Engineer: The target is a bacterial four helix bundle protein: MTNPDKPFNLELRTLQFSKNTINLCKKLIRDRINFKLIEQLISAATSVGANYREANEALSKKDFLYRMKITRKECKESSYWFELIEEANPANKQEINPLLTESQELRNIFTAIIEKTK

The starting nanobody, numbered sequentially along its chain, is: QVQLQESGGGLVQPGGSLTLSCAASGYTSSLNVMGWFRQAPGKENEGVAAIRVRSGSATYADSVKGRFTISRDNAKDTVYLRMNSLKPEDTAIYYCASSVFEIIVEGGMDYWGQGTQVTVSS

In silico complex, binder last:
């Protein structure tokens, strides 16, 4: 199962994060509270990968850091919306918690990249 | 570990052409990006071009767009920088670099070659 020759692929990881978030949201009860929370969560979570991909088009340090800080912001917002989704959907805690954790890990990874690149 | 070896540098007249090569060896399956940076004496290092290993898509500095082409030989773990319409301001040491991430700025590069000199003068 382990492929030691496979590159670490953060674009793929952020894509998978978006896909997993979408799939989680499809399982949640369809009420007006969840509708509002899901709208916010999907927007933030899918923007992580989109902004990261934009950052990877930059050859200048200034442009890269600008876009990477937005990427990190979207991770922080995703974490916030996951916490609220968890409060509103306690029956789904086991499915939500891994994605909340992933958003925090992604934020930490992007923070490290920002600090390395400064 | 990955090793990068540049070749193809030299002296060329303004308007001339030159192609640089960078051969990667070692654990090259971990690489997501390969690219070229350059440094003229007394100047900061400047990103020139980068190519994404999987998609083949390339990104160029504005100063070289339309004149330089980066390409990759998928079978040989080798990238090329074809430089046309060379100008004196292109004179620099050119460095091959690579990253295990998709990041193409200098600070995101994990491996560096030793550099090859390109001199453009009359």
């Amino acid at each position: 199962m382990t492929n030691p020759d496979k590159p670490f692929n953060l674009e793929l990881r952020t894509l998978q994060f978006s896909k997993n978030t979408i799939n989680l949201c499809k399982k949640l009860i369809r009420d007006r509270i969840n509708f509002k929370l899901i709208e916010q969560l999907i927007s933030a979570a899918t923007s992580v990968g989109a902004n990261y991909r934009e950052a990877n088009e930059a050859l200048s340090k200034k442009d890269f850091l600008y876009r990477m800080k937005i990427t990190r912001k979207e991770c922080k917002e995703s974490s916030y919306w996951f916490e609220l989704i968890e409060e509103a959907n306690p029956a789904n805690k086991q499915e939500i918690n891994p994605l909340l954790t992933e958003s925090q890990e992604l934020r930490n990874i992007f923070t490290a990249i920002i600090e390395k690149t400064k | 570990q990955v090793q990068l070896q540049e070749s193809g540098g030299g002296l060329v007249q303004p308007g001339g052409s030159l192609t640089l090569s960078c051969a990667a060896s070692g654990y090259t399956s971990s690489l997501n990006v390969m690219g070229w940076f350059r440094q003229a004496p007394g100047k900061e290092n400047e990103g020139v071009a980068a190519i994404r290993v999987r998609s083949g898509s390339a990104t160029y500095a504005d100063s070289v767009k339309g004149r330089f082409t980066i390409s990759r030989d998928n079978a040989k773990d080798t990238v090329y920088l074809r430089m046309n319409s060379l100008k004196p301001e292109d004179t620099a040491i050119y460095y091959c670099a690579s990253s295990v991430f998709e990041i193409i700025v200098e600070g995101g590069m994990d491996y560096w070659g030793q550099g090859t000199q390109v001199t453009v003068s009359s």

Analyst: All structures and outcomes here are computed predictions, with no experimental check behind them.

Engineer: Binder Val105, in CDR3, rests against target Leu59 and Phe64. Would V105L likely compromise the binder's hold?

Analyst: Yes, it likely would. The mutant has no reliable modelled placement on the target. Leucine is still hydrophobic but reaches farther, so the space may be too tight for it.

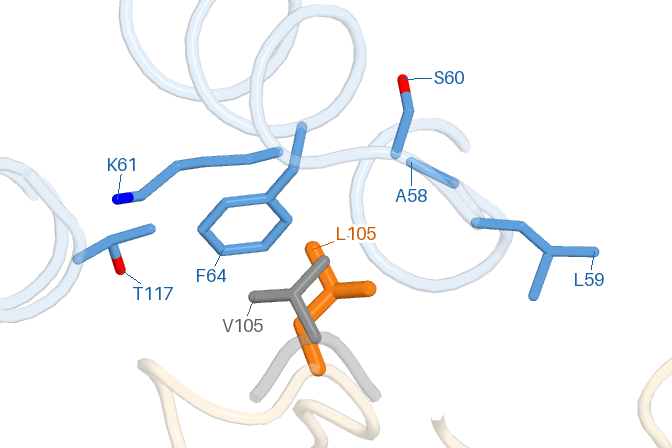
V105L is shown near target Leu59 and Phe64, with the old side chain gray, the new one orange and target residues blue. Dashes in these pictures mark polar contacts in a single prediction; the text counts only contacts that most of the models share.

Engineer: Ile103, also in CDR3, contacts target Phe64 and Ile113. Does I103D strengthen or weaken the complex?

Analyst: It is predicted to weaken it, and no convincing bound arrangement emerges. Aspartate would put a charge against two nonpolar helix residues, probably giving up water with little in return.

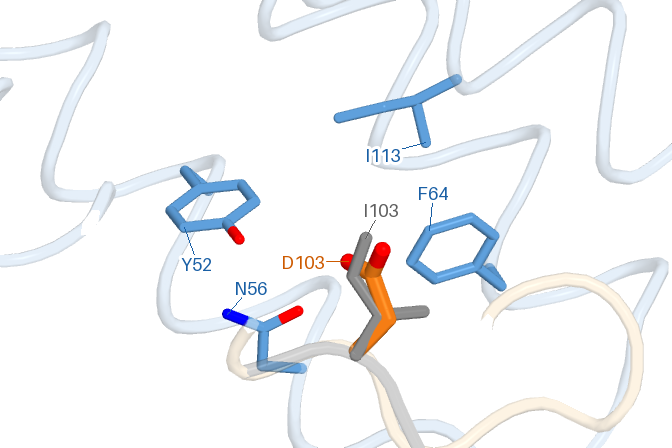
I103D is overlaid on the parent's pose beside target Phe64 and Ile113.

Engineer: In CDR2, Arg54 lies against target Asn9. Is it true that R54K would leave binding unaffected?

Analyst: No, predicted binding drops, and the binder's position becomes uncertain. Lysine keeps the charge, so arginine's flat guanidinium group may be what suits this target loop.

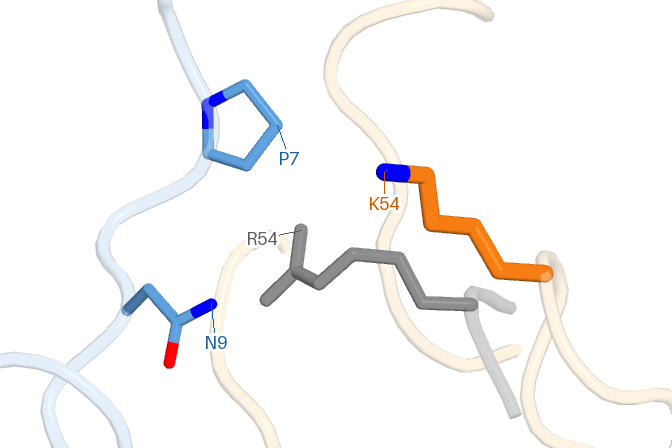
R54K is shown with target Pro7 and Asn9.

Engineer: Tyr27 in CDR1 leans on target Pro4 and hydrogen bonds to the backbone of Pro4 and Asp5. Does Y27N reduce binding?

Analyst: No, predicted binding holds. Asparagine touches and hydrogen bonds to target Asp5. Binder Ser30 and Asn32 gain contacts with target Asp5 and Pro7 respectively, and binder Val100 forms a backbone hydrogen bond with target Phe8. These may offset the missing ring. Without a gain, the parent sequence stays as it is.

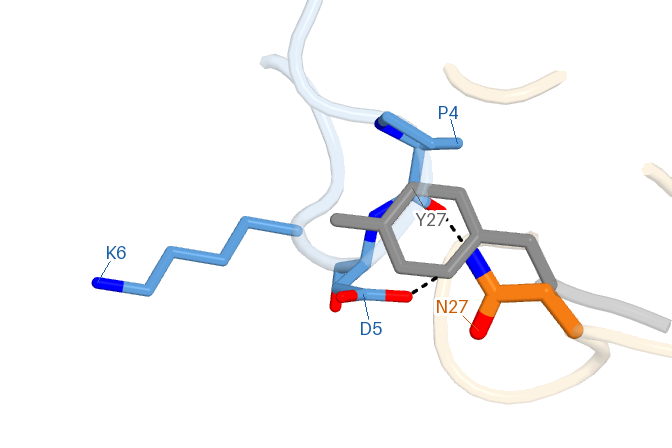
Y27N is shown beside target Pro4, Asp5 and Lys6.

Engineer: Ile104 in CDR3 nestles along target Asn56, Glu57, Ala58 and Leu59. Assess whether the I104S mutant is likely to gain or lose affinity.

Analyst: It is likely to lose a great deal, and it cannot be placed with confidence. Small, polar serine probably fails to cover the surface that isoleucine fills where the target helix runs into a loop.

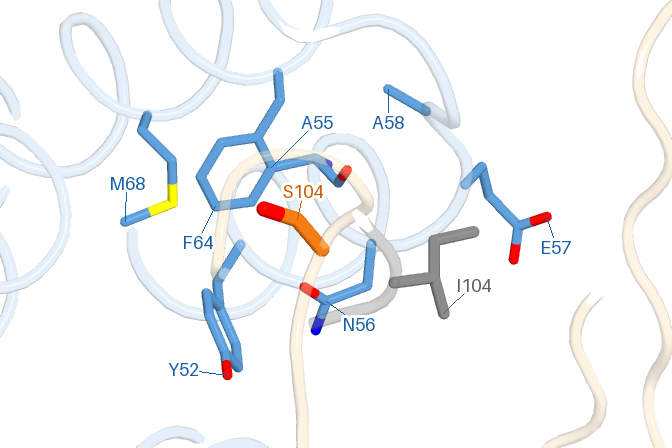
I104S is overlaid on the parent's pose near target Asn56, Glu57 and Ala58.

Engineer: Arg52 in CDR2 forms a salt bridge with target Glu57 and hydrogen bonds to the backbone of target Asn56. Does R52K represent an improvement?

Analyst: No, modelled binding is neither better nor worse. Lysine pairs with both Glu11 and Glu57 on the target. The Asn56 bond goes, as do binder Tyr27's bond to target Asp5 and the contacts of binder Asn32 and Phe101 with target Phe8. The added salt bridge may balance those losses. Arg52 stays.

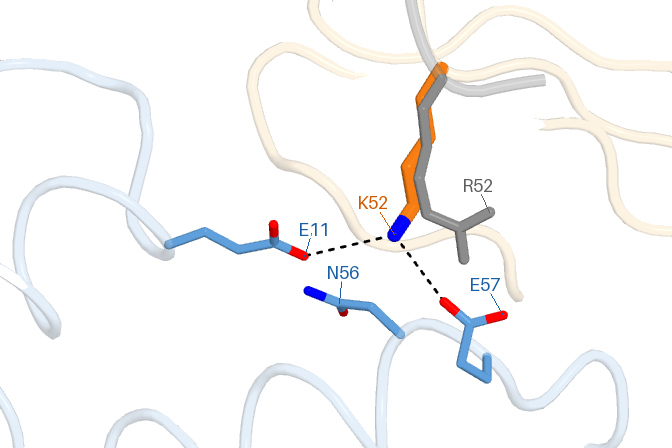
R52K is shown with target Glu11, Asn56 and Glu57.

Engineer: Met109 in CDR3 only grazes target Lys116. Would M109E likely compromise the hold?

Analyst: Yes, likely severely, with no dependable bound structure. So faint a contact does not explain this, especially as glutamate could in principle pair with lysine. Methionine might instead support the shape of CDR3.

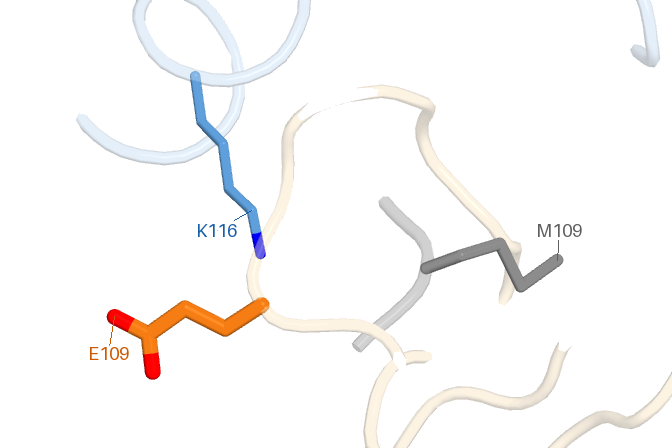
M109E is overlaid on the parent's pose next to target Lys116.

Engineer: Gly107 in CDR3 is just within reach of target Lys116 and Thr117. Does G107H strengthen or weaken the complex?

Analyst: It weakens the predicted complex and leaves its geometry unresolved. A histidine ring may be too bulky this close to the target helix.

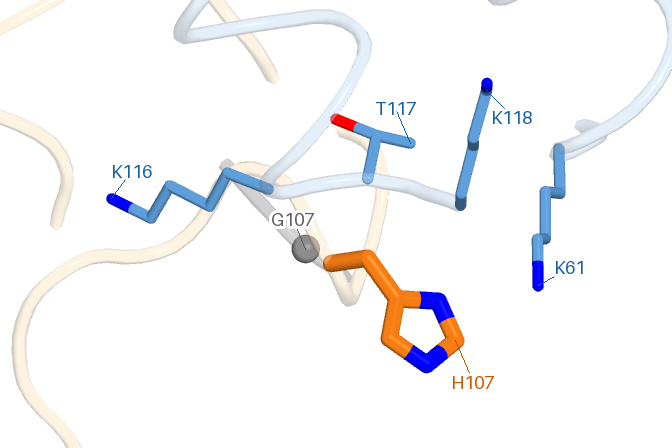
G107H is shown near target Lys61, Lys116 and Thr117.

Engineer: Asn32 in CDR1 hydrogen bonds to the backbone of target Phe8. Is it true that N32Y would leave binding unaffected?

Analyst: No, binding is expected to drop, and the mutant finds no clear seat. That bond also disappears in R52K without a net cost, so crowding by tyrosine seems a likelier cause than the bond's loss.

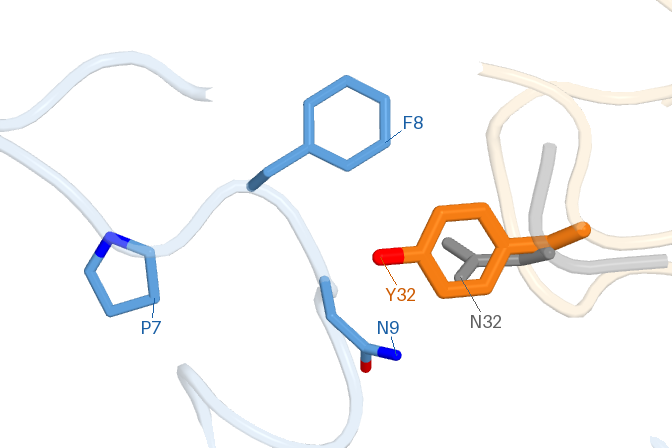
N32Y is shown beside target Pro7, Phe8 and Asn9.

Engineer: Ser29 in CDR1 brushes target Pro7. Does S29Y reduce binding?

Analyst: No, computed binding holds. Tyrosine settles against target Asp5, suggesting that this edge has room for a ring but little to offer it. The substitution is not kept.

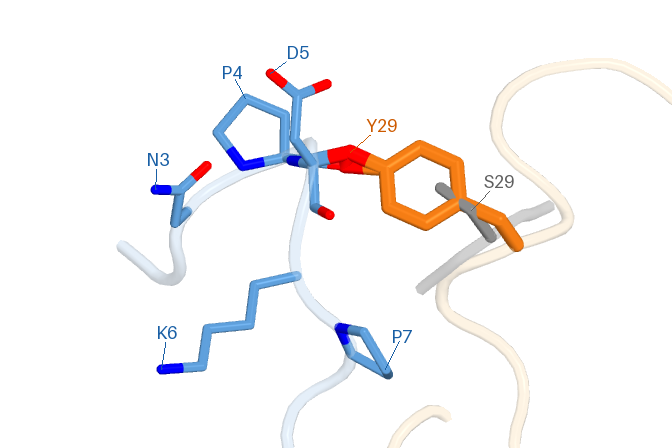
S29Y is shown with target Asp5 and Pro7.

Engineer: Back at binder Arg52, with its links to target Asn56 and Glu57, is the R52L mutant likely to gain or lose affinity?

Analyst: It is likely to lose affinity, and its docking is uncertain. Leucine's side chain can make neither a salt bridge nor a hydrogen bond. Since lysine is tolerated, positive charge appears to be what this acidic patch needs.

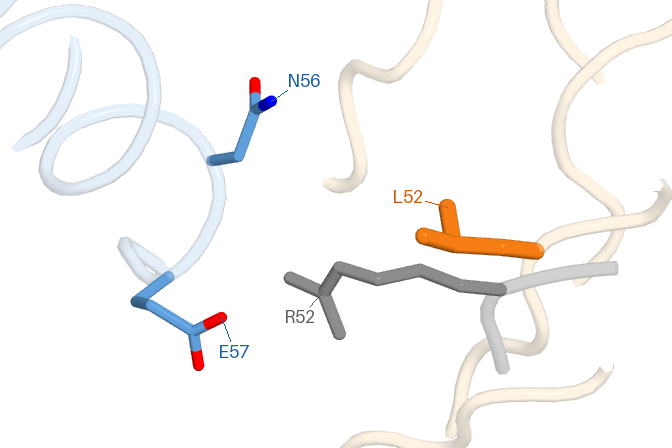
R52L is shown near target Asn56 and Glu57.

Engineer: Phe101 in CDR3 sits against target Phe8. Does F101N represent an improvement?

Analyst: No, predicted binding is about the same. Asparagine makes no consistent target contact, and binder Asn32 loses its bond to target Phe8. The aromatic pairing apparently brings little net benefit. The parent sequence is still the starting one.

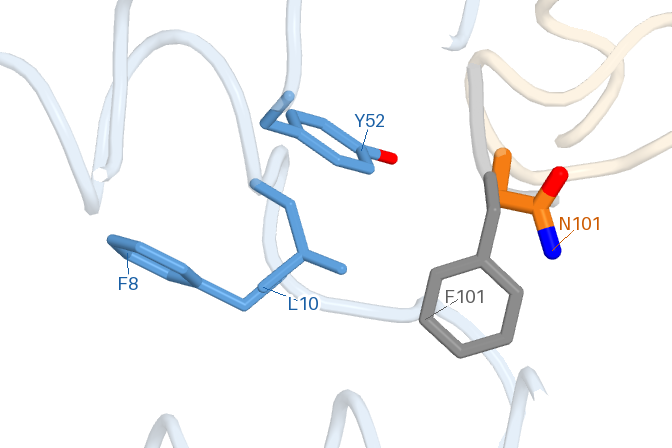
F101N is shown with target Phe8, Leu10 and Tyr52.

Engineer: At that same contact with target Phe8, would F101S likely compromise the hold?

Analyst: Unlikely; the hold would probably tighten. Serine still touches target Phe8, although binder Tyr27 loses its bond to target Asp5 and binder Asp110 its salt bridge with target Lys116. The contacts do not account for the gain; perhaps a residue smaller than phenylalanine or asparagine lets CDR3 settle better. F101S joins the parent sequence.

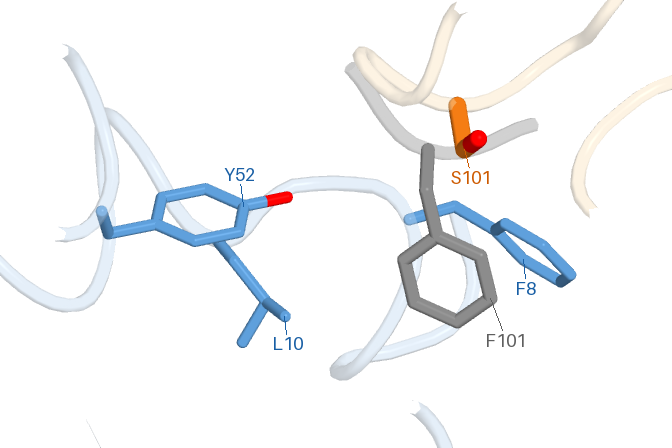
F101S is shown with target Phe8, Leu10 and Tyr52.

Engineer: In this parent sequence, binder Val105 still meets target Leu59 and Phe64. Does V105T strengthen or weaken the complex?

Analyst: It is predicted to weaken it greatly, leaving no trustworthy placement. Threonine has nearly valine's shape but swaps a methyl for a hydroxyl, which suggests that this spot needs a nonpolar group as well as a close fit.

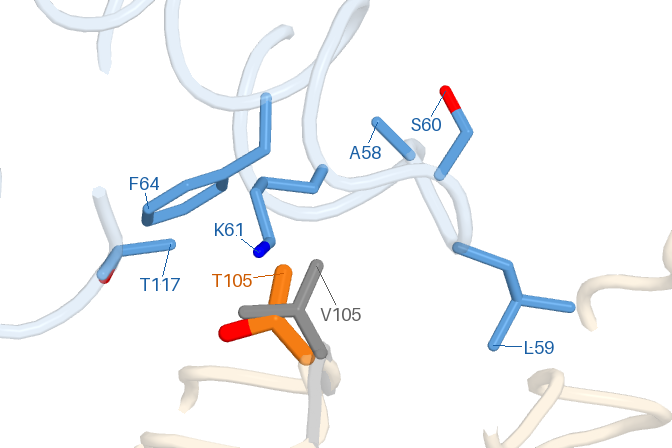
V105T is overlaid on the parent's pose beside target Leu59 and Phe64.

Engineer: Binder Ile103 spans target Phe64 and Ile113. Is it true that I103L would leave binding unaffected?

Analyst: No, modelled binding drops. Leucine keeps target Phe64 but misses Ile113. Binder Val105 also loses target Leu59, and binder Thr59 loses a hydrogen bond to target Glu57. Moving the side chain's branch point seems to disturb the surrounding fit.

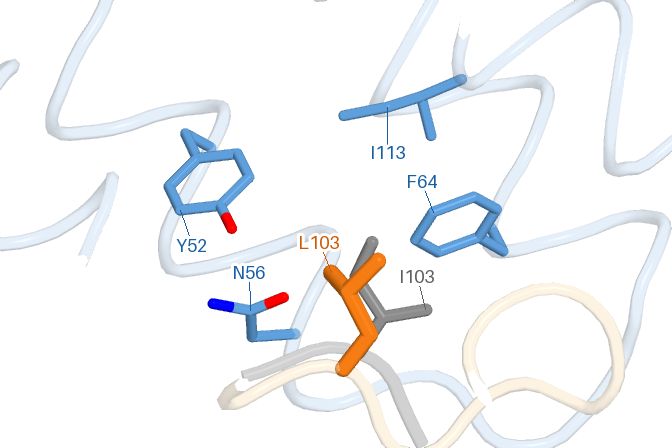
I103L is shown near target Phe64 and Ile113.

Engineer: Glu102 in CDR3 fits against target Asn9, Leu10, Glu11 and Tyr52. It hydrogen bonds to that tyrosine and to the backbone of Leu10 and Glu11, while lying close to Glu11's negative charge. Does E102H reduce binding?

Analyst: Yes, predicted binding falls sharply, with no well-defined complex. A carboxylate can accept several hydrogen bonds at once, which histidine cannot match. That network probably outweighs any repulsion from target Glu11.

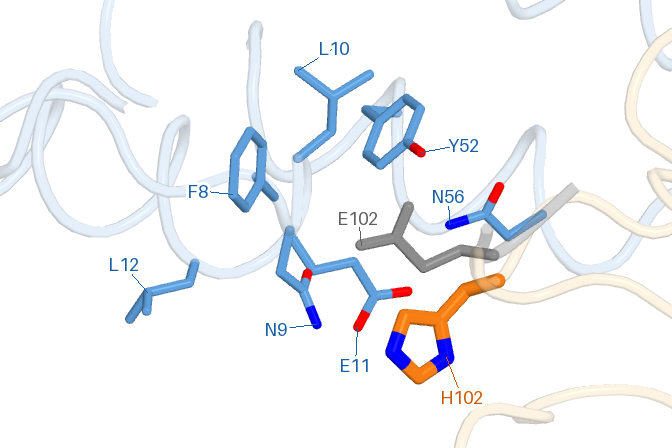
E102H is shown among target Asn9, Leu10, Glu11 and Tyr52.

Engineer: Binder Gly107 now only skims target Lys116. Assess whether the G107S mutant is likely to gain or lose affinity.

Analyst: It is likely to gain a great deal. Serine lies against target Lys116 and Thr117, hydrogen bonds to Thr117, and bonds to Lys116 through its own backbone. A small polar side chain seems to bridge a gap too narrow for histidine. G107S joins F101S in the parent sequence.

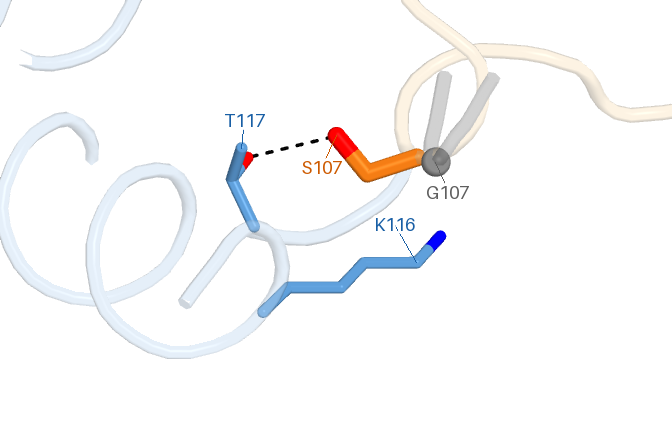
G107S is shown beside target Lys116 and Thr117.

Engineer: Binder Ile103 continues to touch target Phe64 and Ile113. Does I103V represent an improvement?

Analyst: No, it is a predicted regression. Valine retains only target Phe64, although binder Asn32 regains its bond to the backbone of target Phe8. Valine branches like isoleucine but is a carbon smaller, apparently too short to reach target Ile113.

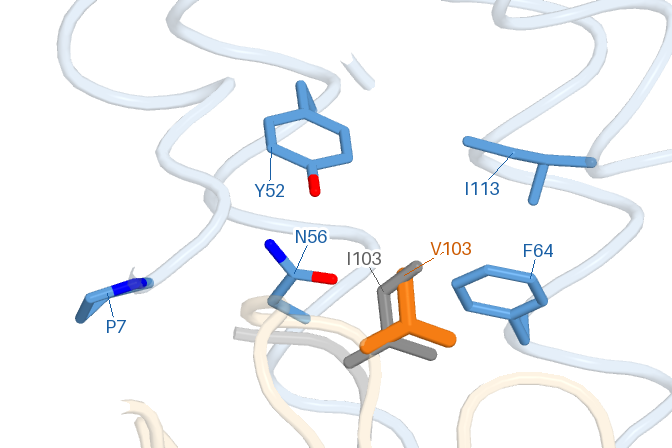
I103V is shown near target Phe64 and Ile113.

Engineer: With both serines present, binder Val105 remains against target Leu59 and Phe64. Would V105L likely compromise the hold in this setting?

Analyst: Yes, likely by a wide margin, and again no credible bound position emerges. The serines do not appear to make room for leucine, so valine stays.

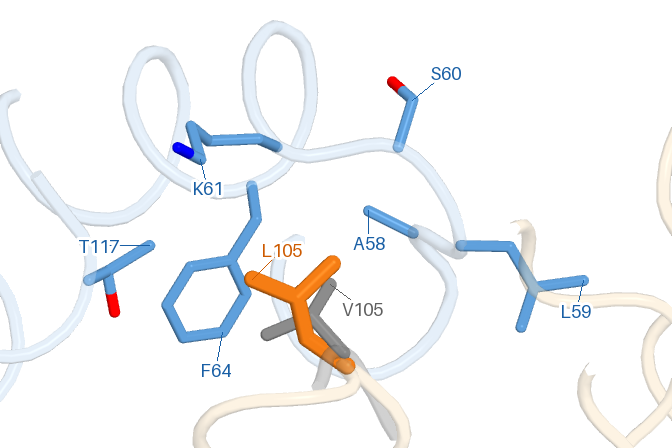
V105L is shown with target Leu59 and Phe64.

Engineer: Which design comes out best overall?

Analyst: F101S/G107S, which is predicted to bind far better than the start, with moderate confidence in its modelled interface. Its sequence is: QVQLQESGGGLVQPGGSLTLSCAASGYTSSLNVMGWFRQAPGKENEGVAAIRVRSGSATYADSVKGRFTISRDNAKDTVYLRMNSLKPEDTAIYYCASSVSEIIVESGMDYWGQGTQVTVSS

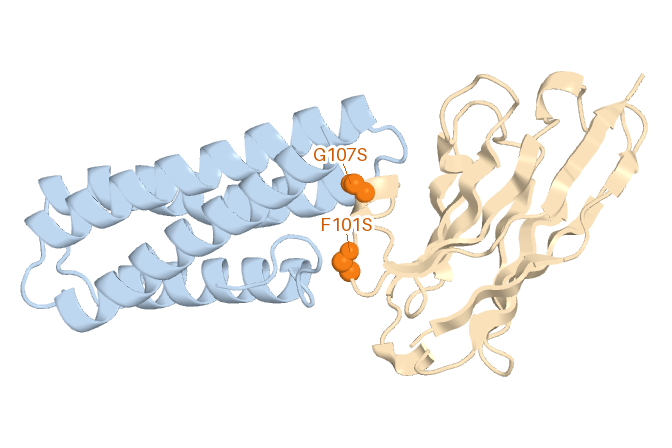
The whole final complex shows the target in pale blue, the binder in pale orange and the F101S/G107S side chains as orange spheres.

Engineer: What does this target want from a binder?

Analyst: The predictions favor an interface carried by CDR3. Binder Glu102 supplies a carboxylate for target Tyr52 and the backbone of target Leu10 and Glu11. Closely fitted nonpolar side chains follow: Ile103 for target Phe64 and Ile113, Ile104 for target Asn56 through Leu59, and Val105 for target Leu59 and Phe64. Serine is favored at binder position 101 and especially at 107, where it engages target Lys116 and Thr117. In CDR2, position 52 suits a positive charge, paired with target Glu11 in the final model, while Thr59 rests on target Leu59.

They disfavor polar replacements at binder positions 103 to 105, even modest reshaping at 103 or 105, bulky rings at 32 or 107, and removing the charge at 52 or 102. They also favor keeping binder Arg54 and Met109, though each rests on a single substitution. Binder positions 27 and 29 appear more forgiving, but neither change there brings a predicted gain.